# How a Three-Helix Minibinder Covers a Helical Face of DnaK

## The surface being covered

The surface at issue was a face built from helices on DnaK, a bacterial chaperone that helps other proteins fold, here from *Collinsella stercoris*. The sequence used may be only part of the protein. Every structure and every outcome below came from computation, and nothing was tested in the laboratory.

Target sequence: MNKDEVDRMVKEAEANAEADKKRKEVVEVRNQADSLCYQAEKTIKDMDGKGSEELVKKVEAALVTLKETLKGDDAEKIKADTEALTKPLYELSAELYKQTEAAKGPEGAAGGEKKAADDVVDAEVVDEDKK

The binder was a 78-residue minibinder with three helices.

Starting binder sequence: SDDAEKLLIQILEFMFSQVQRKRKEAKAGGEEARERYREKRKEVLDIFREALEFAEKYGLEREKKIVEKLLKELEAEQ

This is the structural model for those sequences.
Amino acid sequence: MNKDEVDRMVKEAEANAEADKKRKEVVEVRNQADSLCYQAEKTIKDMDGKGSEELVKKVEAALVTLKETLKGDDAEKIKADTEALTKPLYELSAELYKQTEAAKGPEGAAGGEKKAADDVVDAEVVDEDKK
Amino acid sequence: SDDAEKLLIQILEFMFSQVQRKRKEAKAGGEEARERYREKRKEVLDIFREALEFAEKYGLEREKKIVEKLLKELEAEQ
């Protein structure tokens, strides 16, 4: 094998390694984005219209944008749109937790407030339970 | 609930990973990449400080531990 053949083989190996690295990056970025899309959809569903309408709309808009971007293979765009989803999703998820905690606060406070008998399942929200 | 706290933690860990990705780019890149890293790090630090206050207020012990760890790591980078 002459020097020129060795040089060509090294260049081909380097090109293959670089292509594999890029493909792995796209997969990782896509998997992260898919996970956040799933969590965003679940969070919106669990809010059941009870949270900030503005915040829900922000998450929905970012989610729609990211889902469109995921139809392609632009890793940089996927990263950017995933980042745009992350902050409003955290805020919405914290709001969901506050609402859940408000419903459970008396139970969690133990001896502070009375709501343990009313607050077990969705049917245990005070007004629904009395129907 | 346990599921809601797990989601909050997952989001915080993802934000941290975004900063680490930009840090890696900044090590290999020029001044623009370093500026993007600094901006993202500052943004996430502010979010984590608010998340720590939230976790303390609502007694979220697992989130508190995670946020404290991630805050210390981010602060040590500067």

On the target, the covered face mixed three kinds of chemistry. One end was largely nonpolar and aromatic, with L89, Y90, A94, L96 and Y97. The middle carried charge, with E83 beside T86 and K87. A further patch, with Q32, L36 and Q39, came from an earlier stretch of the chain.

Helix 1 of the binder supplied most of the contacts. L8, I11, L12 and M15 lay along the target's Y90 and its neighbors, F14 reached Q32, L36, T82 and T86, and K22 formed a salt bridge (a pairing of opposite charges) with E83. Helix 2 added F54 and Y58 near the target's Y97 and K98. Helix 3 contributed E63, which hydrogen-bonded to Y90.

Each variant below was compared with the incumbent, the best design at that point. A mutation was carried forward only when its variant replaced the incumbent.

## Helix 1 along Y97, T86 and Y90

The first variant carried A4->T, near the start of helix 1. It was predicted to bind better than the starting design and became the incumbent. A4 had packed against the target's Y97, and T4 did the same, so the contacts changed little. Threonine is somewhat larger than alanine, and that modest extra bulk may have filled the space beside the tyrosine ring a little better.

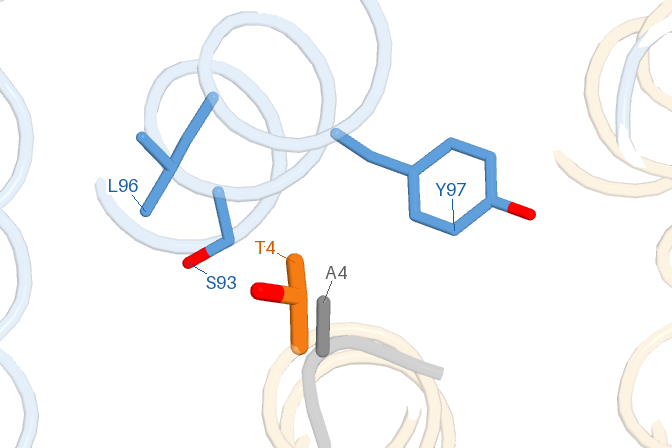
A close-up of A4->T, with the old binder laid onto the new pose, shows the old side chain in gray, the new one in orange and target residues S93, L96 and Y97 in blue. Each close-up shows one of several predicted models, with close polar atoms joined by dashes; the text goes by what most predictions agree on, which may be fewer bonds.

Further along helix 1, the next variant tested M15->I. The prediction was worse binding, and the incumbent stayed. M15 had rested against both T86 and K87 of the target, whereas I15 kept only T86. Isoleucine is shorter than methionine, which probably explains the lost contact with K87.

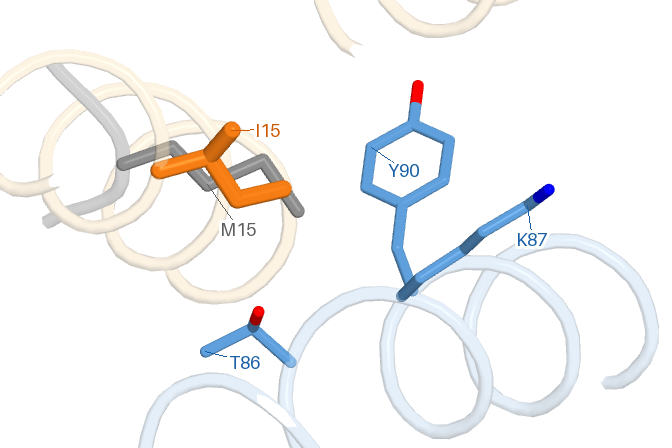
A close-up of M15->I shows target residues T86, K87 and Y90.

I11->Y placed an aromatic residue one helical turn before M15. This variant was predicted to bind far worse than the incumbent, which was kept. I11 had packed against T86, L89 and Y90. With Y11, the model did not settle on a trustworthy placement of the binder, so there were no new contacts to interpret. A plausible inference is that tyrosine, larger than isoleucine and carrying a polar hydroxyl, did not suit this closely lined spot.

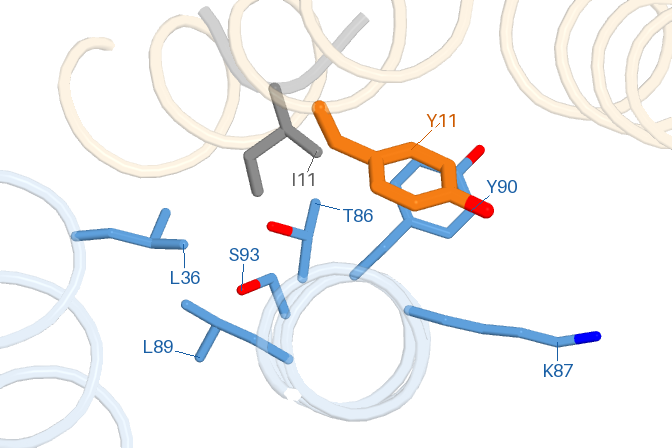
A close-up of I11->Y shows target residues L36, T86, K87, L89, Y90 and S93.

## Helix 3 away from the target, and helix 2 at K98

On helix 3, I66->Y changed a residue that had no lasting contact with the target. Predicted binding was worse, and the incumbent remained in place. Y66 did not reach the target either. Elsewhere, the salt bridge between the binder's K22 and the target's E83 disappeared. That loss may have contributed, but the contacts do not show how a change at position 66 caused it.

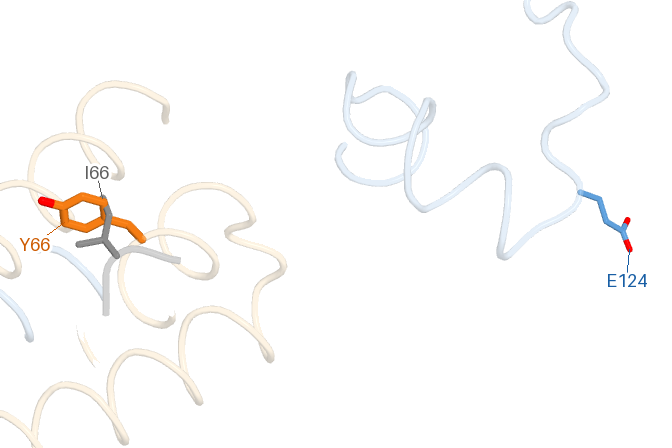
A close-up of I66->Y shows target residue E124.

F54->E replaced a large aromatic side chain on helix 2 with a negatively charged one. The variant was predicted to be a worse binder than the incumbent, so F54 was retained. F54 had covered A94, Y97 and K98 on the target. E54 formed a salt bridge with K98 but no longer packed against A94 or Y97. The new charge pairing probably did not make up for the nonpolar contact given up.

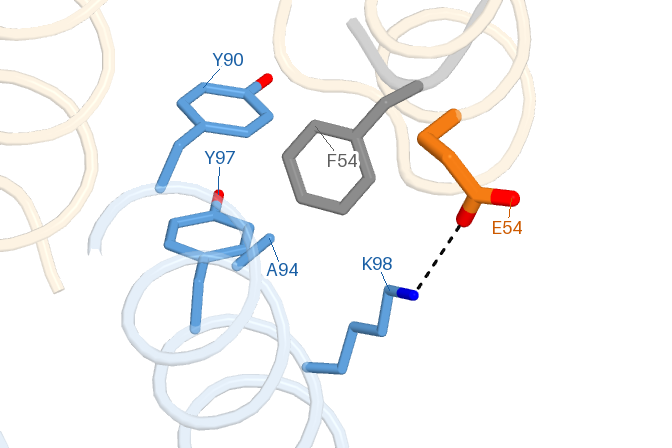
A close-up of F54->E shows target residues Y90, A94, Y97 and K98.

## Helix 1 at Y90 and Y97

L12->F enlarged a side chain that faced the target's Y90. Binding was predicted to be far worse, and the incumbent was unchanged. F12 still packed against Y90, yet the whole binder shifted. L8 lost A94, I11 lost T86 and F14 lost L36. In exchange, F14 met E83, I47 met Y90 and Y58 met E101. The extra bulk of phenylalanine may have pushed helix 1 out of its earlier position, at the cost of several nonpolar contacts.

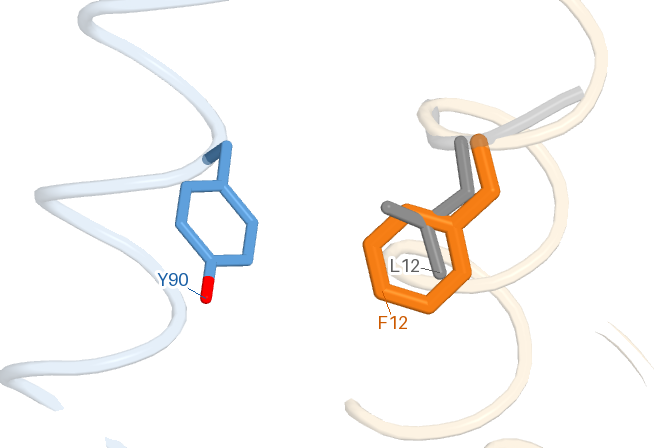
A close-up of L12->F, with the old binder laid onto the new pose, shows target residue Y90.

T4->Y returned to the first position examined, now starting from threonine. It was predicted to bind worse than the incumbent, which kept T4. On paper the tyrosine gained a good deal: T4 had touched only Y97, while Y4 packed against D46, L96 and Y97 and hydrogen-bonded to D46. The contacts therefore do not explain the result. They are a reminder that a longer list of contacts is not the same as a better predicted binder.

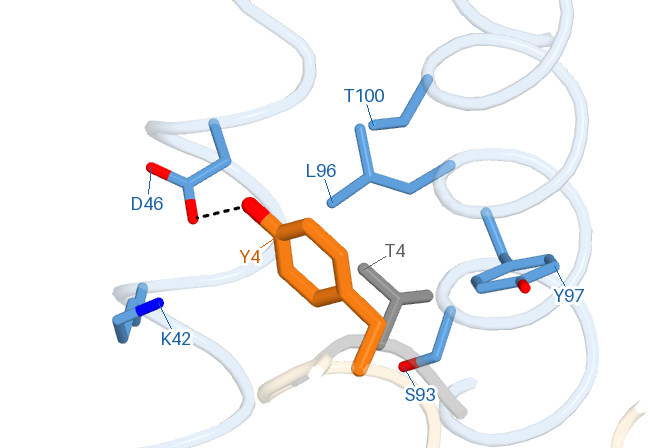
A close-up of T4->Y shows target residues K42, D46, S93, L96, Y97 and T100.

## Helix 2 beside Y97 and K98

Y58->R exchanged an aromatic residue for a positively charged one near the end of helix 2. The outcome was worse predicted binding, with no change of incumbent. Y58 had packed against the target's Y97 and K98. R58 kept both contacts and added a salt bridge with E101, but it also brought its positive charge close to that of K98. Repulsion between the two may have outweighed the new pairing.

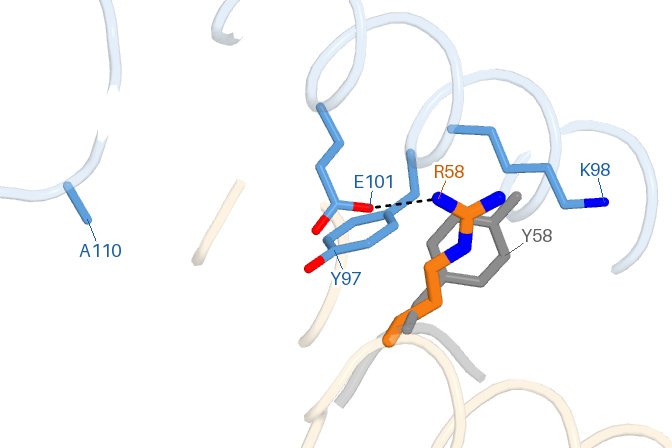
A close-up of Y58->R shows target residues Y97, K98, E101 and A110.

F54->M tried a flexible nonpolar side chain in place of the phenylalanine. This variant was predicted to bind far worse, and the incumbent held. M54 kept A94 but lost Y97 and K98. The binder also shifted: F14 no longer met L36, and the binder's E25 moved away from the target's like-charged E76. Methionine is nonpolar but has no aromatic ring, so it may have been a poor substitute for the broad face that phenylalanine offered to Y97 and K98.

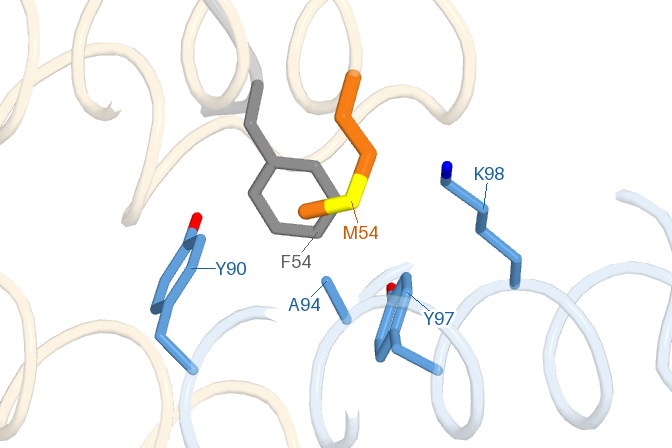
A close-up of F54->M shows target residues Y90, A94, Y97 and K98.

## Helix 3 at Y90, and the binder's first residue

E63->W replaced the helix 3 residue that hydrogen-bonded to the target's Y90. Predicted binding fell far below that of the incumbent, which was retained. W63 made no lasting contact with the target. Two contacts appeared elsewhere, a salt bridge from the binder's D3 to K42 and packing of I47 on Y90. Losing the hydrogen bond to Y90 is the likeliest explanation visible in the contacts.

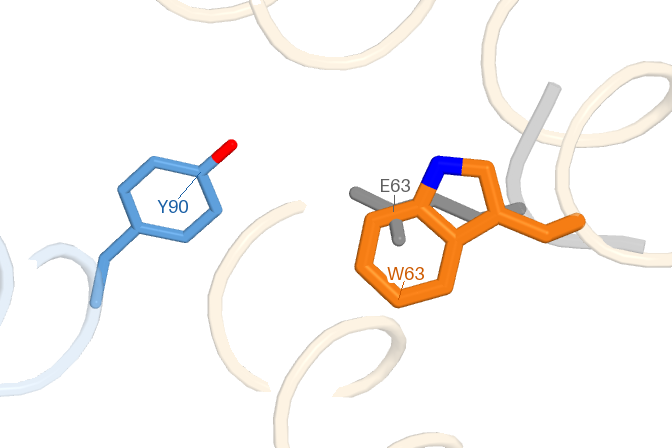
A close-up of E63->W shows target residue Y90.

S1->L put a larger, nonpolar residue at the very start of the binder. The variant was predicted to bind worse than the incumbent, so S1 stayed. S1 had only brushed against Y97, T100 and E101, whereas L1 packed more firmly against Y97 and T100. As with T4->Y, the added contact came with a poorer prediction, and the contacts offer no explanation.

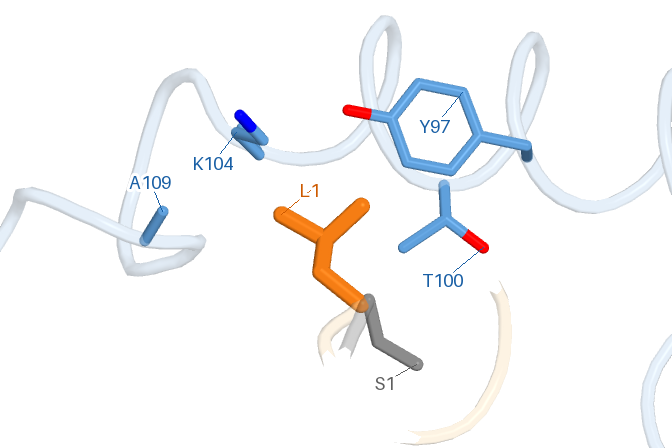
A close-up of S1->L shows target residues Y97, T100, K104 and A109.

E63->P tested a small, rigid residue at the position facing Y90. It was predicted to bind far worse, and the incumbent was not replaced. Proline's side chain cannot form hydrogen bonds, and the link from E63 to Y90 was lost. The backbone of A51 formed a new hydrogen bond to Y90, but L8 lost S93 and A94, and L12 lost Y90. The missing side-chain hydrogen bond probably mattered here too, alongside the loss of packing from helix 1.

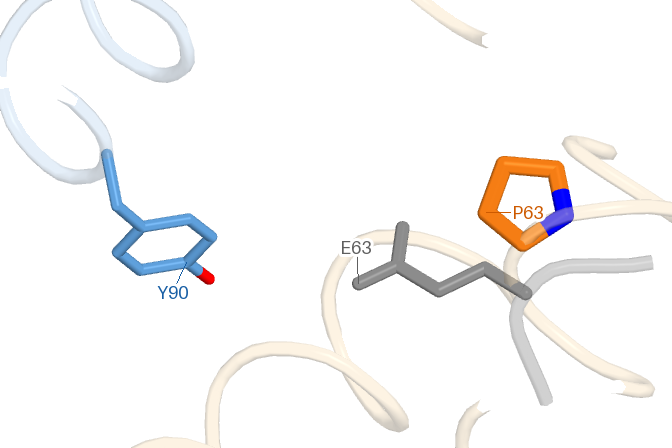
A close-up of E63->P shows target residue Y90.

## The end of helix 2 and the following loop

One variant combined F54->Y, K57->L and G59->F. Together they were predicted to bind far worse than the incumbent, which was kept. F54 had packed against A94, Y97 and K98. Y54 packed only against K98, while its side chain hydrogen-bonded to the backbone of A94. Neither K57 nor G59 had touched the target steadily, and their replacements did not either. M15 gained contact with Y90. The weaker coverage of Y97 may have contributed, but the three mutations were never separated, so none can be singled out.

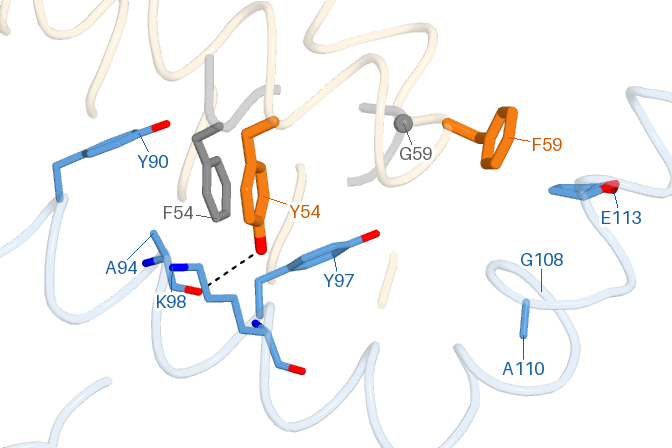
A close-up of F54->Y and G59->F shows target residues Y90, A94, Y97, K98, G108, A110 and E113.

## Helix 1 and the charge at E83

M15->R introduced a positive charge in the middle of helix 1. The prediction was far worse binding, and M15 remained in the incumbent. R15 packed against E83 and formed a salt bridge with it, but M15's contacts with T86 and K87 were gone. The binder shifted, and K22 lost its own salt bridge with E83. F14 also lost L36, while T4 gained S93, L7 gained L89 and Q10 gained L36. Since one salt bridge to E83 replaced another, the added charge probably brought little to offset the lost packing.

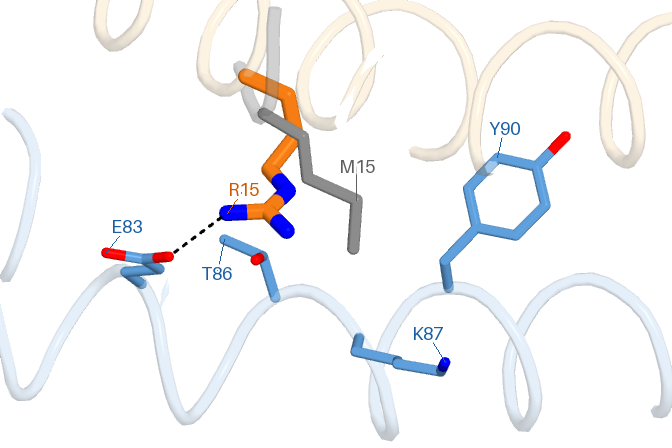
A close-up of M15->R shows target residues E83, T86, K87 and Y90.

R62->M removed a positive charge from helix 3. Predicted binding was about the same, and the incumbent was left as it was. Neither R62 nor M62 had a lasting contact with the target, which fits the absence of any clear effect.

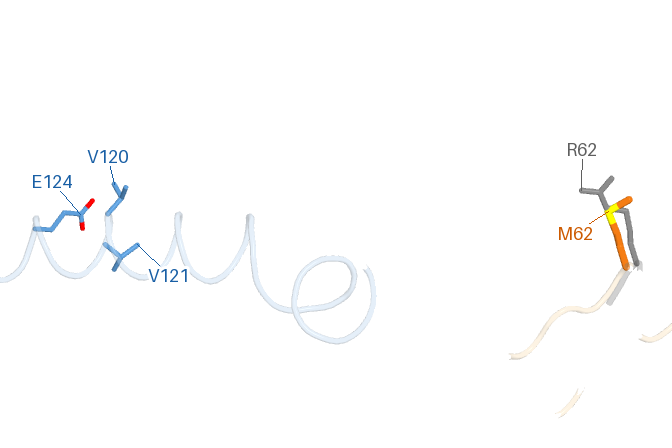
A close-up of R62->M shows target residues V120, V121 and E124.

K22->R kept the positive charge opposite E83 but changed the group carrying it. This variant was predicted to bind better and became the new incumbent. Both K22 and R22 formed a salt bridge with E83. Arginine spreads its charge over a larger group, which may have suited this pairing. The binder also shifted, and E25 no longer sat close to the like-charged E76. That relief alone is a weak explanation, because it also occurred with F54->M and M15->R, both predicted to be far worse.

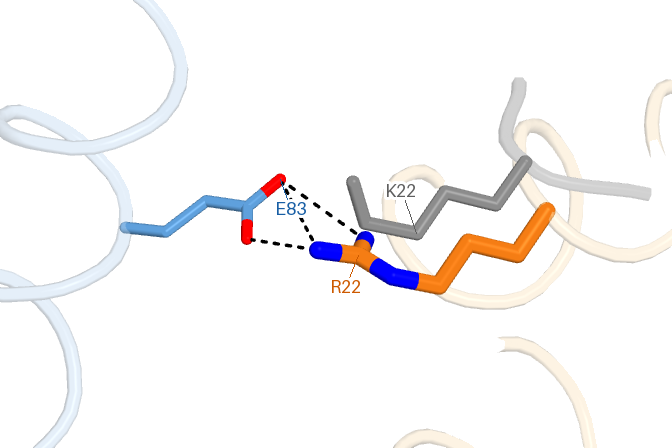
A close-up of K22->R shows target residue E83.

## Helix 1 and the loop around Y97

Another variant combined L8->M, F16->Y and L60->A. It was predicted to bind better than the incumbent and took its place. L8 had packed against Y90, S93 and A94. M8 kept all three and added Y97, perhaps because methionine is longer and more flexible than leucine. A60 still touched Y97, as L60 had, and position 16 had no lasting target contact before or after. Nearby, T4 gained L96 and E5 gained Y97, while F14 lost L36. The mutations were not tested separately, so the credit belongs to the set.

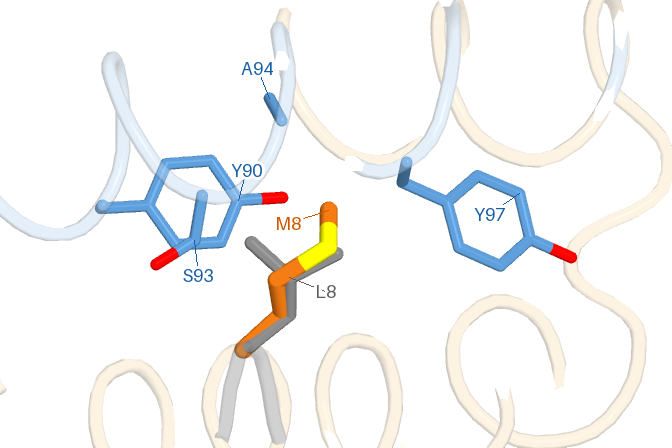
A close-up of L8->M, with the old binder laid onto the new pose, shows target residues Y90, S93, A94 and Y97.

## The best design

This last variant was the best overall. It carried A4->T, K22->R, L8->M, F16->Y and L60->A, and was predicted to bind far better than the starting design, with a confidently modelled interface.

Best binder sequence: SDDTEKLMIQILEFMYSQVQRRRKEAKAGGEEARERYREKRKEVLDIFREALEFAEKYGAEREKKIVEKLLKELEAEQ

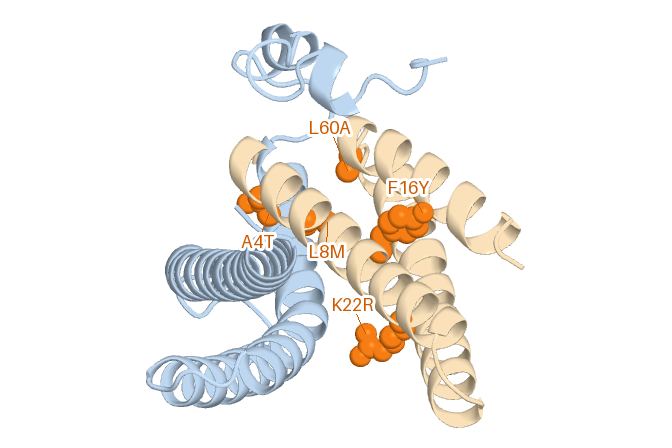
The whole final complex shows the target in pale blue and the binder in pale orange, with the side chains that differ from the start as orange spheres.

## What this surface wanted from a binder

The predictions favored a helix 1 whose nonpolar side chains fitted closely along the target's T86, L89, Y90 and A94. Isoleucine at 11, leucine at 12 and methionine at 15 each outranked every replacement tried. Tyrosine at 11 and phenylalanine at 12 were much worse, which argues against adding aromatic bulk there. At 15, both a shorter side chain and a charged one fell behind. Methionine at 8 was promising, but its evidence came only from a combination.

At position 4, beside Y97, a small side chain was preferred: threonine ranked above both alanine and tyrosine. At position 22, a positive charge facing E83 was useful, with arginine favored over lysine.

On helix 2, the predictions favored phenylalanine at 54 against A94, Y97 and K98. Glutamate and methionine each did worse there, and tyrosine was tried only in a losing combination. Tyrosine at 58 was favored over arginine, a warning about placing positive charge beside K98. On helix 3, glutamate at 63 was worth keeping for its hydrogen bond to Y90.

Residues that did not touch the target still needed care: position 62 tolerated a change, but position 66 did not accept tyrosine. Finally, T4->Y and S1->L both gained contacts and were still predicted to bind worse. The predictions favored side chains that suited their surroundings over those that simply touched more of the target.